# A nanobody against a bacterial KTSC domain

A phenylalanine sits on one of the target's helices, with a methionine and an aspartate close by. Around it lie a strand tyrosine, several charged side chains and the N-terminal stretch of the chain. The target is a bacterial KTSC domain-containing protein, possibly just one domain of it, and the binder is a nanobody. All structures and binding changes described here were computed by a model that judges predicted interfaces, and none was measured.

Target sequence: MEMISVNSSHIEAIGYDEDKAVLIIEFLSGAAYEYYDIPSYMFDELMSADSKGTYANENLYKRLGQSRIR

Starting nanobody: QVQLVESGGGLVQAGGSLRLSCAVSGRDLSKSIIGWFRQAPGKEREFVATIIWRDGATLYADSVKGRFTISRDTAKNMVFLQMNSLKIEDTALYYCAVREKPTYRRLIRAEKYDYWGQGTQVTVSS

Predicted starting complex, target first:
């Protein structure tokens, strides 16, 4: 999976598996999470957002379909 | 009309450094993704690094991670590749490429890039 390094106050990198519809966020803390059932337009919106942290907080962090993977 | 001009290539000893430049003209880059690719004789074109123009997000090939740094100068519409700790296997023709369609998927795929420069030769000697 291509993990793109981003400029954010708490996100280190973001990856997306289009075939599985899984989004991965690596945090500056060292933790990493998978988010399930993420359509490709949400990944593109996240990557184009002015604040990736704000977008993720509004659209990703509160979803039940997630798992910590590190 | 989009034009990409690479420069900064040359002959360098293994362990040395080079800085490549890519000047981009004829297009607003605000929604663009710019990448470096390379091709050695007899090999397929290989992804090196890419940068998302808007916010500076980056992706590197594993073979260059930690040694190469991609960067941009938004005022000059330029992209750079700082290449440190060069190895003989880094010898190749280095291409700058621009992708204008704003999807952030498959950034390593050369066929997704719309415009290409003519390349600058990097030769690393022992």
């Amino acid at each position: 999976m291509e993990m793109i390094s981003v400029n954010s106050s708490h996100i280190e990198a973001i990856g997306y598996d289009e075939d599985k519809a899984v989004l991965i966020i690596e945090f500056l803390s060292g933790a990493a999470y998978e988010y399930y059932d993420i359509p490709s337009y949400m990944f593109d919106e996240l990557m184009s957002a002015d604040s990736k942290g704000t977008y993720a907080n509004e659209n990703l962090y509160k979803r039940l379909g997630q798992s910590r993977i590190r | 009309q989009v034009q990409l001009v690479e420069s900064g290539g040359g002959l360098v000893q293994a362990g040395g450094s080079l800085r490549l430049s890519c000047a981009v003209s004829g297009r607003d880059l605000s929604k663009s993704i710019i990448g470096w690719f390379r091709q050695a004789p007899g090999k397929e074109r290989e992804f090196v690094a890419t940068i998302i123009w808007r916010d500076g997000a980056t992706l590197y090939a594993d073979s260059v991670k930690g040694r190469f740094t991609i960067s941009r100068d938004t005022a000059k519409n330029m992209v750079f590749l700082q290449m440190n700790s060069l190895k003989i296997e880094d010898t190749a023709l280095y291409y700058c490429a621009v992708r204008e369609k704003p999807t952030y998927r498959r950034l390593i795929r050369a066929e997704k890039y719309d415009y290409w420069g003519q390349g600058t030769q990097v030769t690393v000697s022992s």

Residues are numbered sequentially along each chain, without an antibody numbering scheme. Mutations are always in the nanobody, and each mutant was built from and compared with the best design so far, called the incumbent.

The starting nanobody bound through two loops in the model. In CDR2, R54 and D55 formed salt bridges with the target's D50 and K52, while A57, T58 and L59 lay along its N-terminal stretch. In CDR3, Y104 and R105 met the region around the target's F43, R106 paired with its E18, and L107 and I108 reached its I4 and E2.

## 1. D55P/L59Q/R105E

D55P/L59Q/R105E gave a large predicted loss, and the nanobody adopted a different pose. D55 lost its links to the target's N7 and K52, and the proline lay against E18 and A21 instead. Q59 left the target's E2 to hydrogen-bond with D37. R105 had formed salt bridges with the target's E18 and D44, whereas E105 only grazed L64. Placing an acid between two acids plausibly disfavored the original pose, although the three mutations could not be separated.

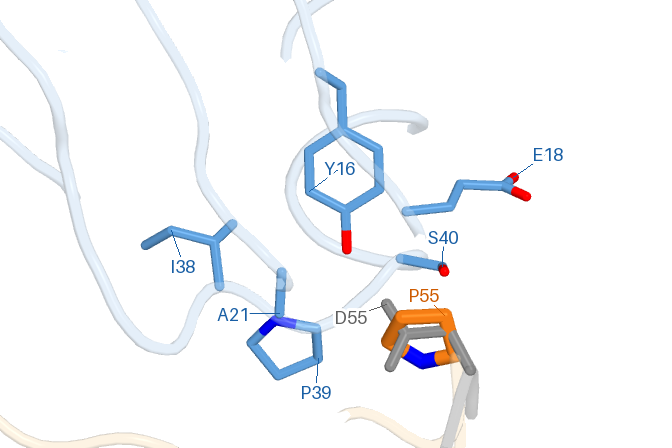
D55P near the target's E18 and A21, with the old binder laid onto the new pose; close-ups show the old side chain in gray, the new one in orange and target residues in blue. These views use one predicted model apiece and draw its polar contacts as dashes; the description keeps to bonds found in a majority of the models.

## 2. R54K/T103S/R106K

R54K/T103S/R106K was predicted to improve binding and became the incumbent. K54 kept the salt bridge with the target's D50 and added a hydrogen bond to the backbone of S48. S103, like the threonine before it, only brushed the target's D44, and K106 gave up the arginine's salt bridge with E18. The new bond may have helped, but no mutation was tested alone. The E18 bridge from position 106 appeared dispensable.

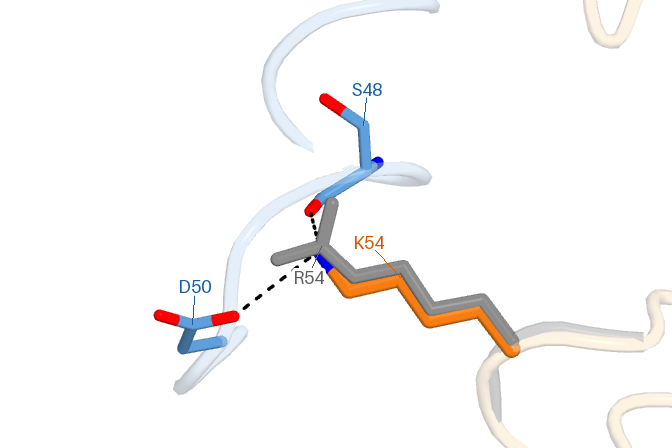
R54K beside the target's S48 and D50.

## 3. D55N

D55N brought a predicted loss. The asparagine preserved the backbone hydrogen bond to the target's N7, but traded the salt bridge with K52 for a hydrogen bond to the backbone of M47. Since aspartate and asparagine are nearly the same shape, the negative charge was probably what mattered. D55 was retained.

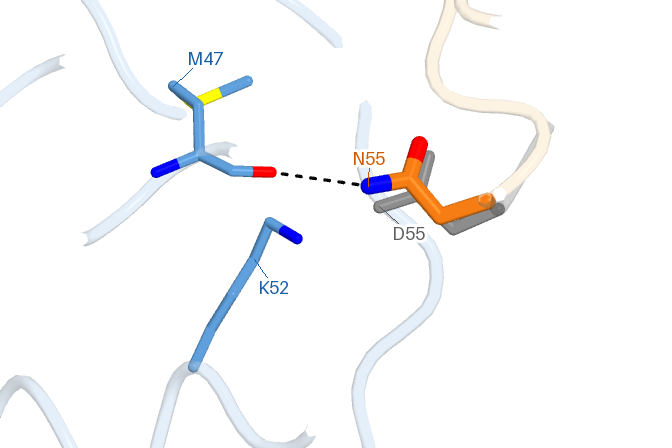
D55N with the target's M47 and K52.

## 4. T58H/R105H/L107Y

For T58H/R105H/L107Y the predicted loss was large, and the model could not place the nanobody reliably. In the incumbent, T58 paired backbone to backbone with the target's S5, R105 bridged E18 and D44, and L107 rested against I4. Histidine is shorter than arginine and mostly neutral, while tyrosine needs more room than leucine. Either change could have disrupted the interface, but no new contacts were available to show which.

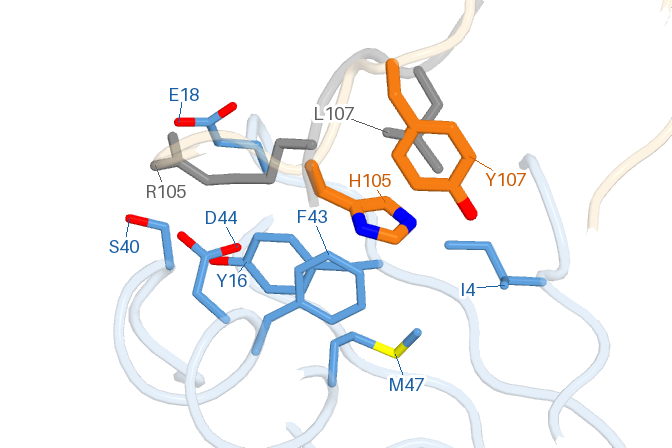
R105H and L107Y, laid onto the earlier design's pose, near the target's I4, E18, F43 and D44.

## 5. R105Y

On its own, R105Y was predicted to impair binding. The tyrosine still lay against the target's Y16 and F43 and hydrogen-bonded to E18, but the contact with S40 and the salt bridges with E18 and D44 disappeared. The nanobody's K106 picked up a bridge to E18, which was not enough to compensate. Arginine probably suited this spot because it could both lie against aromatic rings and offer a positive charge to the flanking acids.

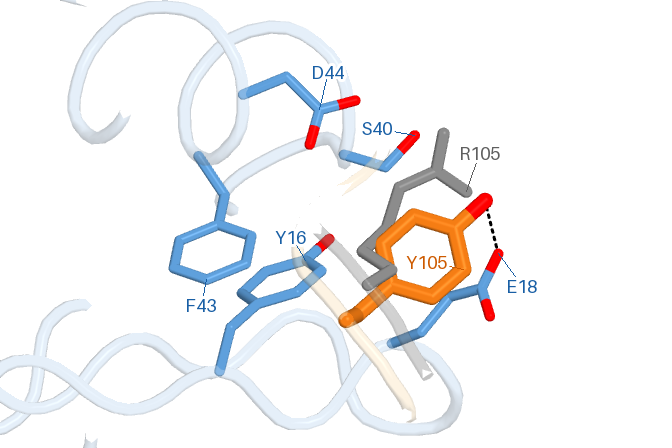
R105Y among the target's Y16, E18, S40, F43 and D44.

## 6. I108P

A large predicted loss followed I108P, with no dependable pose. The isoleucine had merely rested against the target's E2, a contact that hardly explained so large an effect. Proline lacks an amide hydrogen and restricts the backbone, so it may have distorted this end of CDR3.

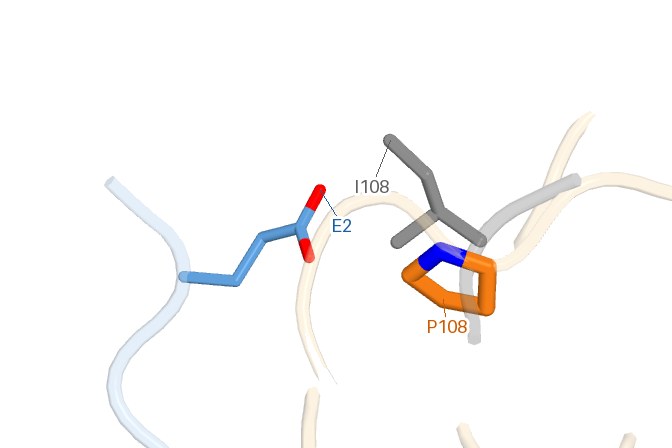
I108P, laid onto the earlier design's pose, beside the target's E2.

## 7. R105L/L107R/I108V

R105L/L107R/I108V was predicted to impair binding severely and left the pose unresolved. Leucine at 105 could not reproduce the salt bridges with the target's E18 and D44, and arginine at 107 put a charge where leucine had met the hydrophobic I4. Both looked more disruptive than shortening I108 beside the target's E2, though their shares of the loss were unknown.

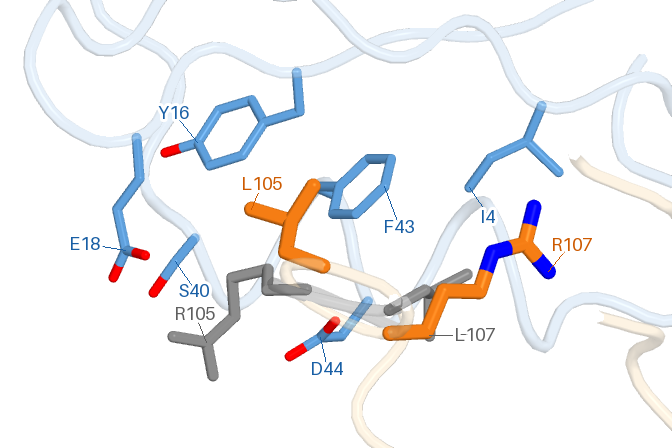
R105L and L107R, laid onto the earlier design's pose, near the target's I4, E18 and D44.

## 8. I108S

I108S produced a predicted gain and was carried forward. Where isoleucine had only leaned against the target's E2, serine hydrogen-bonded to it through both backbone and side chain. A small hydroxyl-bearing residue is a natural partner for a glutamate. The backbone bond also fitted the earlier result with proline, which cannot donate one.

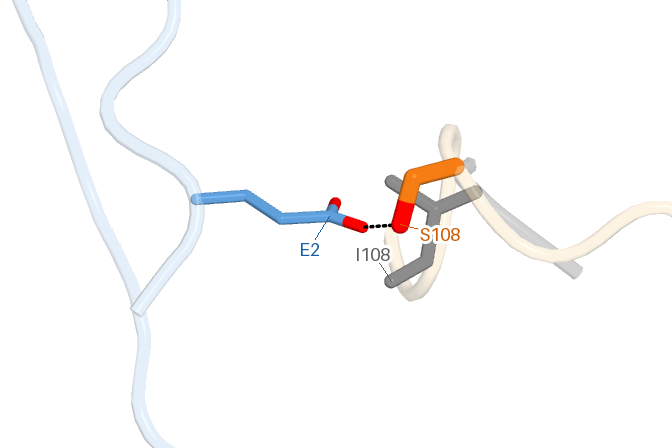
I108S beside the target's E2.

## 9. P102H/Y104R/L107H

With P102H/Y104R/L107H came a large predicted loss and no trustworthy pose. P102 had made only glancing contact with the target's D44, but Y104 had covered F43, D44, M47 and S48, and L107 had touched I4 and hydrogen-bonded to E2 through its backbone. Putting charged or polar side chains at two largely hydrophobic contacts was a likely cause, although losing the proline could also have altered the loop.

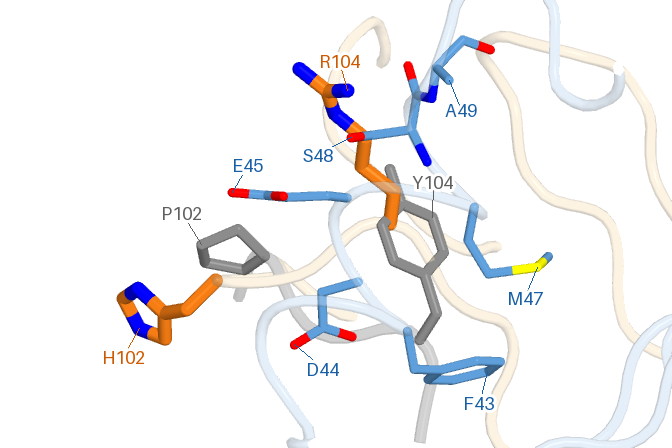
Y104R and P102H, laid onto the earlier design's pose, near the target's F43, D44, M47 and S48.

## 10. L107T

The single mutation L107T was predicted to impair binding sharply, and the model found no convincing arrangement. Threonine could in principle keep leucine's backbone bond to the target's E2, but it is shorter, more polar and branched close to the backbone. It probably failed to cover the target's I4. The result suggested that replacing L107 had contributed to the earlier losses with tyrosine, arginine and histidine there.

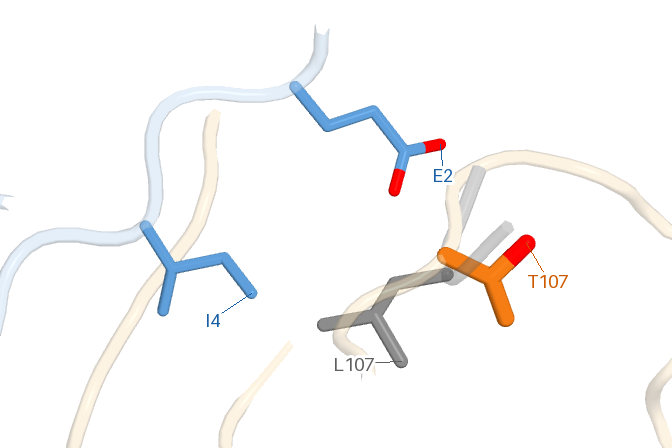
L107T, laid onto the earlier design's pose, with the target's E2 and I4.

## 11. Y104F/K106Y/S108R

Y104F/K106Y/S108R resulted in a large predicted loss. F104 preserved the tyrosine's contacts with the target's F43, D44, M47 and S48. In contrast, Y106 exchanged the backbone hydrogen bond that K106 now made to the target's E2 for a hydrogen bond to E18, and R108 lay against E2 without serine's hydrogen bonds. The contacts pointed to a loosened hold on E2, without isolating either mutation.

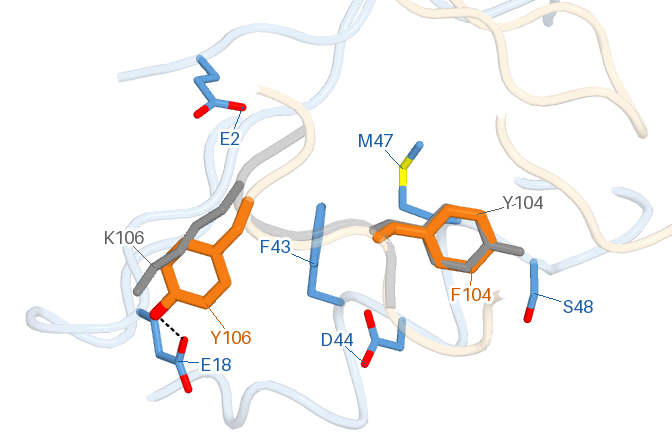
Y104F and K106Y with the target's E2, E18, F43 and M47.

## 12. S108H

The model predicted a loss for S108H. Histidine still hydrogen-bonded to the target's E2 through its side chain, but the backbone bond was gone. Polarity alone was apparently insufficient, and the larger ring may have kept the loop from approaching as closely as it did with serine.

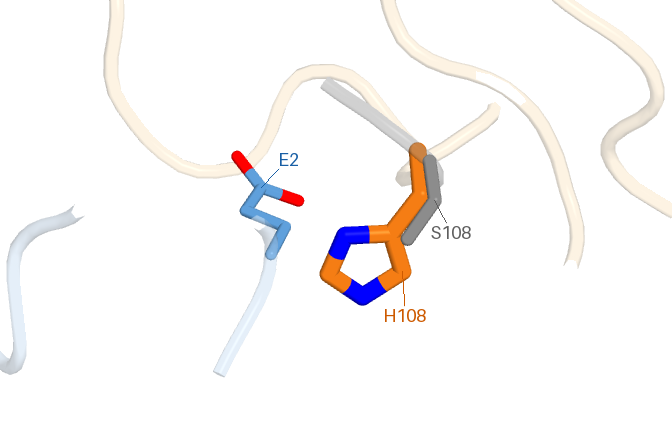
S108H next to the target's E2.

## 13. G56F/L59V/S108R

G56F/L59V/S108R was predicted to impair binding greatly. F56 lay against the target's N7, which glycine had scarcely reached, and V59 touched I4 as well as E2. R108 formed a salt bridge with the target's E2 in place of serine's hydrogen bonds. These added contacts did not account for the result. Losing the serine probably contributed, and replacing the flexible glycine may have strained CDR2.

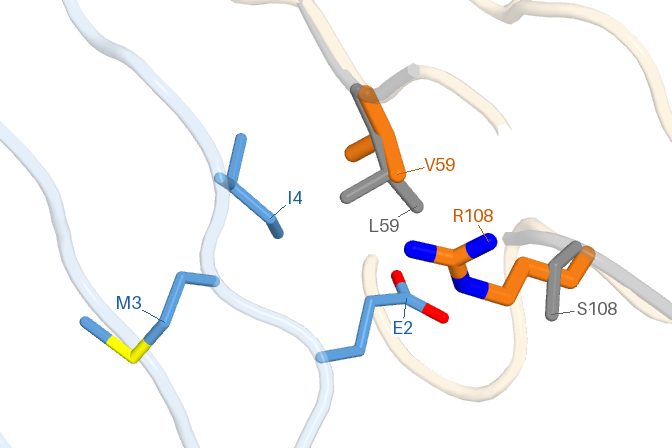
L59V and S108R with the target's E2, M3 and I4.

## 14. T58Y/P102K/Y104F

T58Y/P102K/Y104F yielded a predicted gain and replaced the incumbent. Y58 kept the backbone pairing with the target's S5 and added packing against it. K102 remained at the fringe of the target's D44, and F104 again reproduced the tyrosine's contacts, suggesting that the hydroxyl was unnecessary. Elsewhere, K54 lost its hydrogen bond to the target's S48. The extra packing at 58 or a more hydrophobic ring at 104 may have helped, but the gain belonged to the set as a whole.

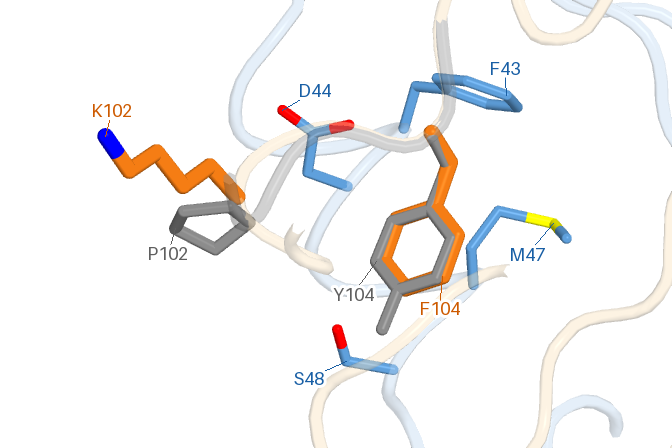
Y104F and P102K near the target's F43, D44, M47 and S48.

## 15. Y58K/F104G/L107Y

The predicted loss from Y58K/F104G/L107Y was large, and no reliable complex emerged. The mutations removed the ring beside the target's S5, stripped away the side chain covering F43 and M47, and replaced the leucine against I4. Glycine can supply none of phenylalanine's hydrophobic surface, but with position 107 also changed, the importance of the ring at 104 remained an inference.

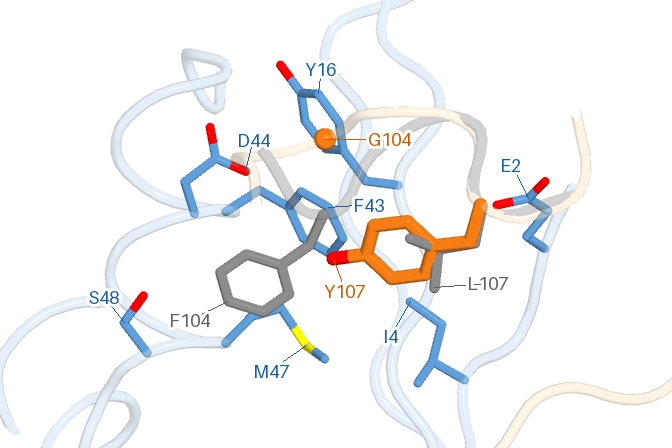
F104G and L107Y, laid onto the earlier design's pose, with the target's I4, F43 and M47.

## 16. K106H

K106H left predicted binding essentially unchanged, and the incumbent kept its lysine. The backbone hydrogen bond to the target's E2 gave way to a hydrogen bond from histidine to E18. This apparently even trade suggested some tolerance at 106, and made the similar exchange in mutant 11 a less likely explanation for that loss.

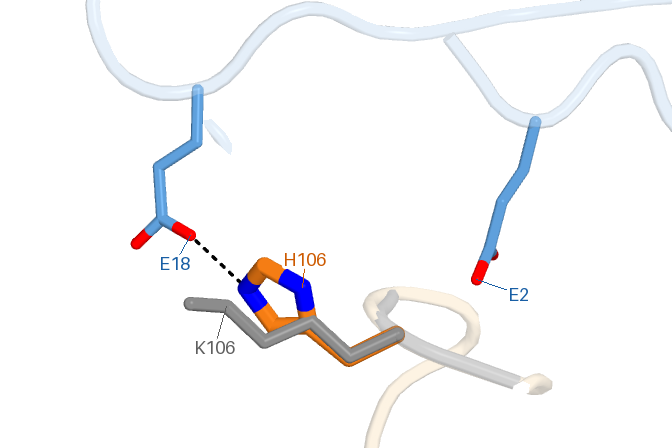
K106H with the target's E2 and E18.

## What the target wants from a binder

The best design was mutant 14, which carried R54K/T58Y/P102K/T103S/Y104F/R106K/I108S relative to the start. Its predicted binding was far better than that of the starting nanobody, and its interface was modelled with confidence.

Final nanobody: QVQLVESGGGLVQAGGSLRLSCAVSGRDLSKSIIGWFRQAPGKEREFVATIIWKDGAYLYADSVKGRFTISRDTAKNMVFLQMNSLKIEDTALYYCAVREKKSFRKLSRAEKYDYWGQGTQVTVSS

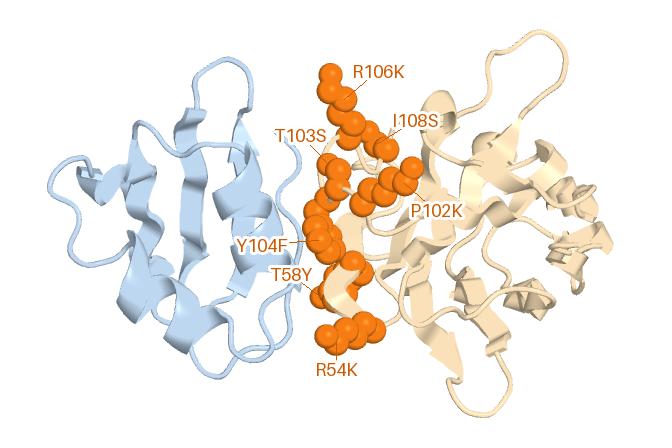
The final complex, with the target in pale blue, the nanobody in pale orange and the side chains that differ from the start as orange spheres.

The predictions favored an interface carried largely by CDR3. Position 104 suited an aromatic ring over the target's F43 and M47, and 105 an arginine reaching both E18 and D44. Position 107 called for leucine against the target's I4, and 108 for a small serine that could hydrogen-bond to E2 through backbone and side chain. Position 106 accepted lysine or histidine about equally.

In CDR2, the predictions favored an aspartate at 55 opposite the target's K52. The leading designs also kept a positive residue at 54 opposite its D50, backbone pairing between position 58 and its S5, and A57 and L59 against its V6 and E2.

The changes to avoid, on these predictions, were removing the charge at 55 or 105, replacing the leucine at 107, and putting proline or a bulky polar residue at 108. Losing the ring at 104 also looked unfavorable, although it was tested only alongside other mutations.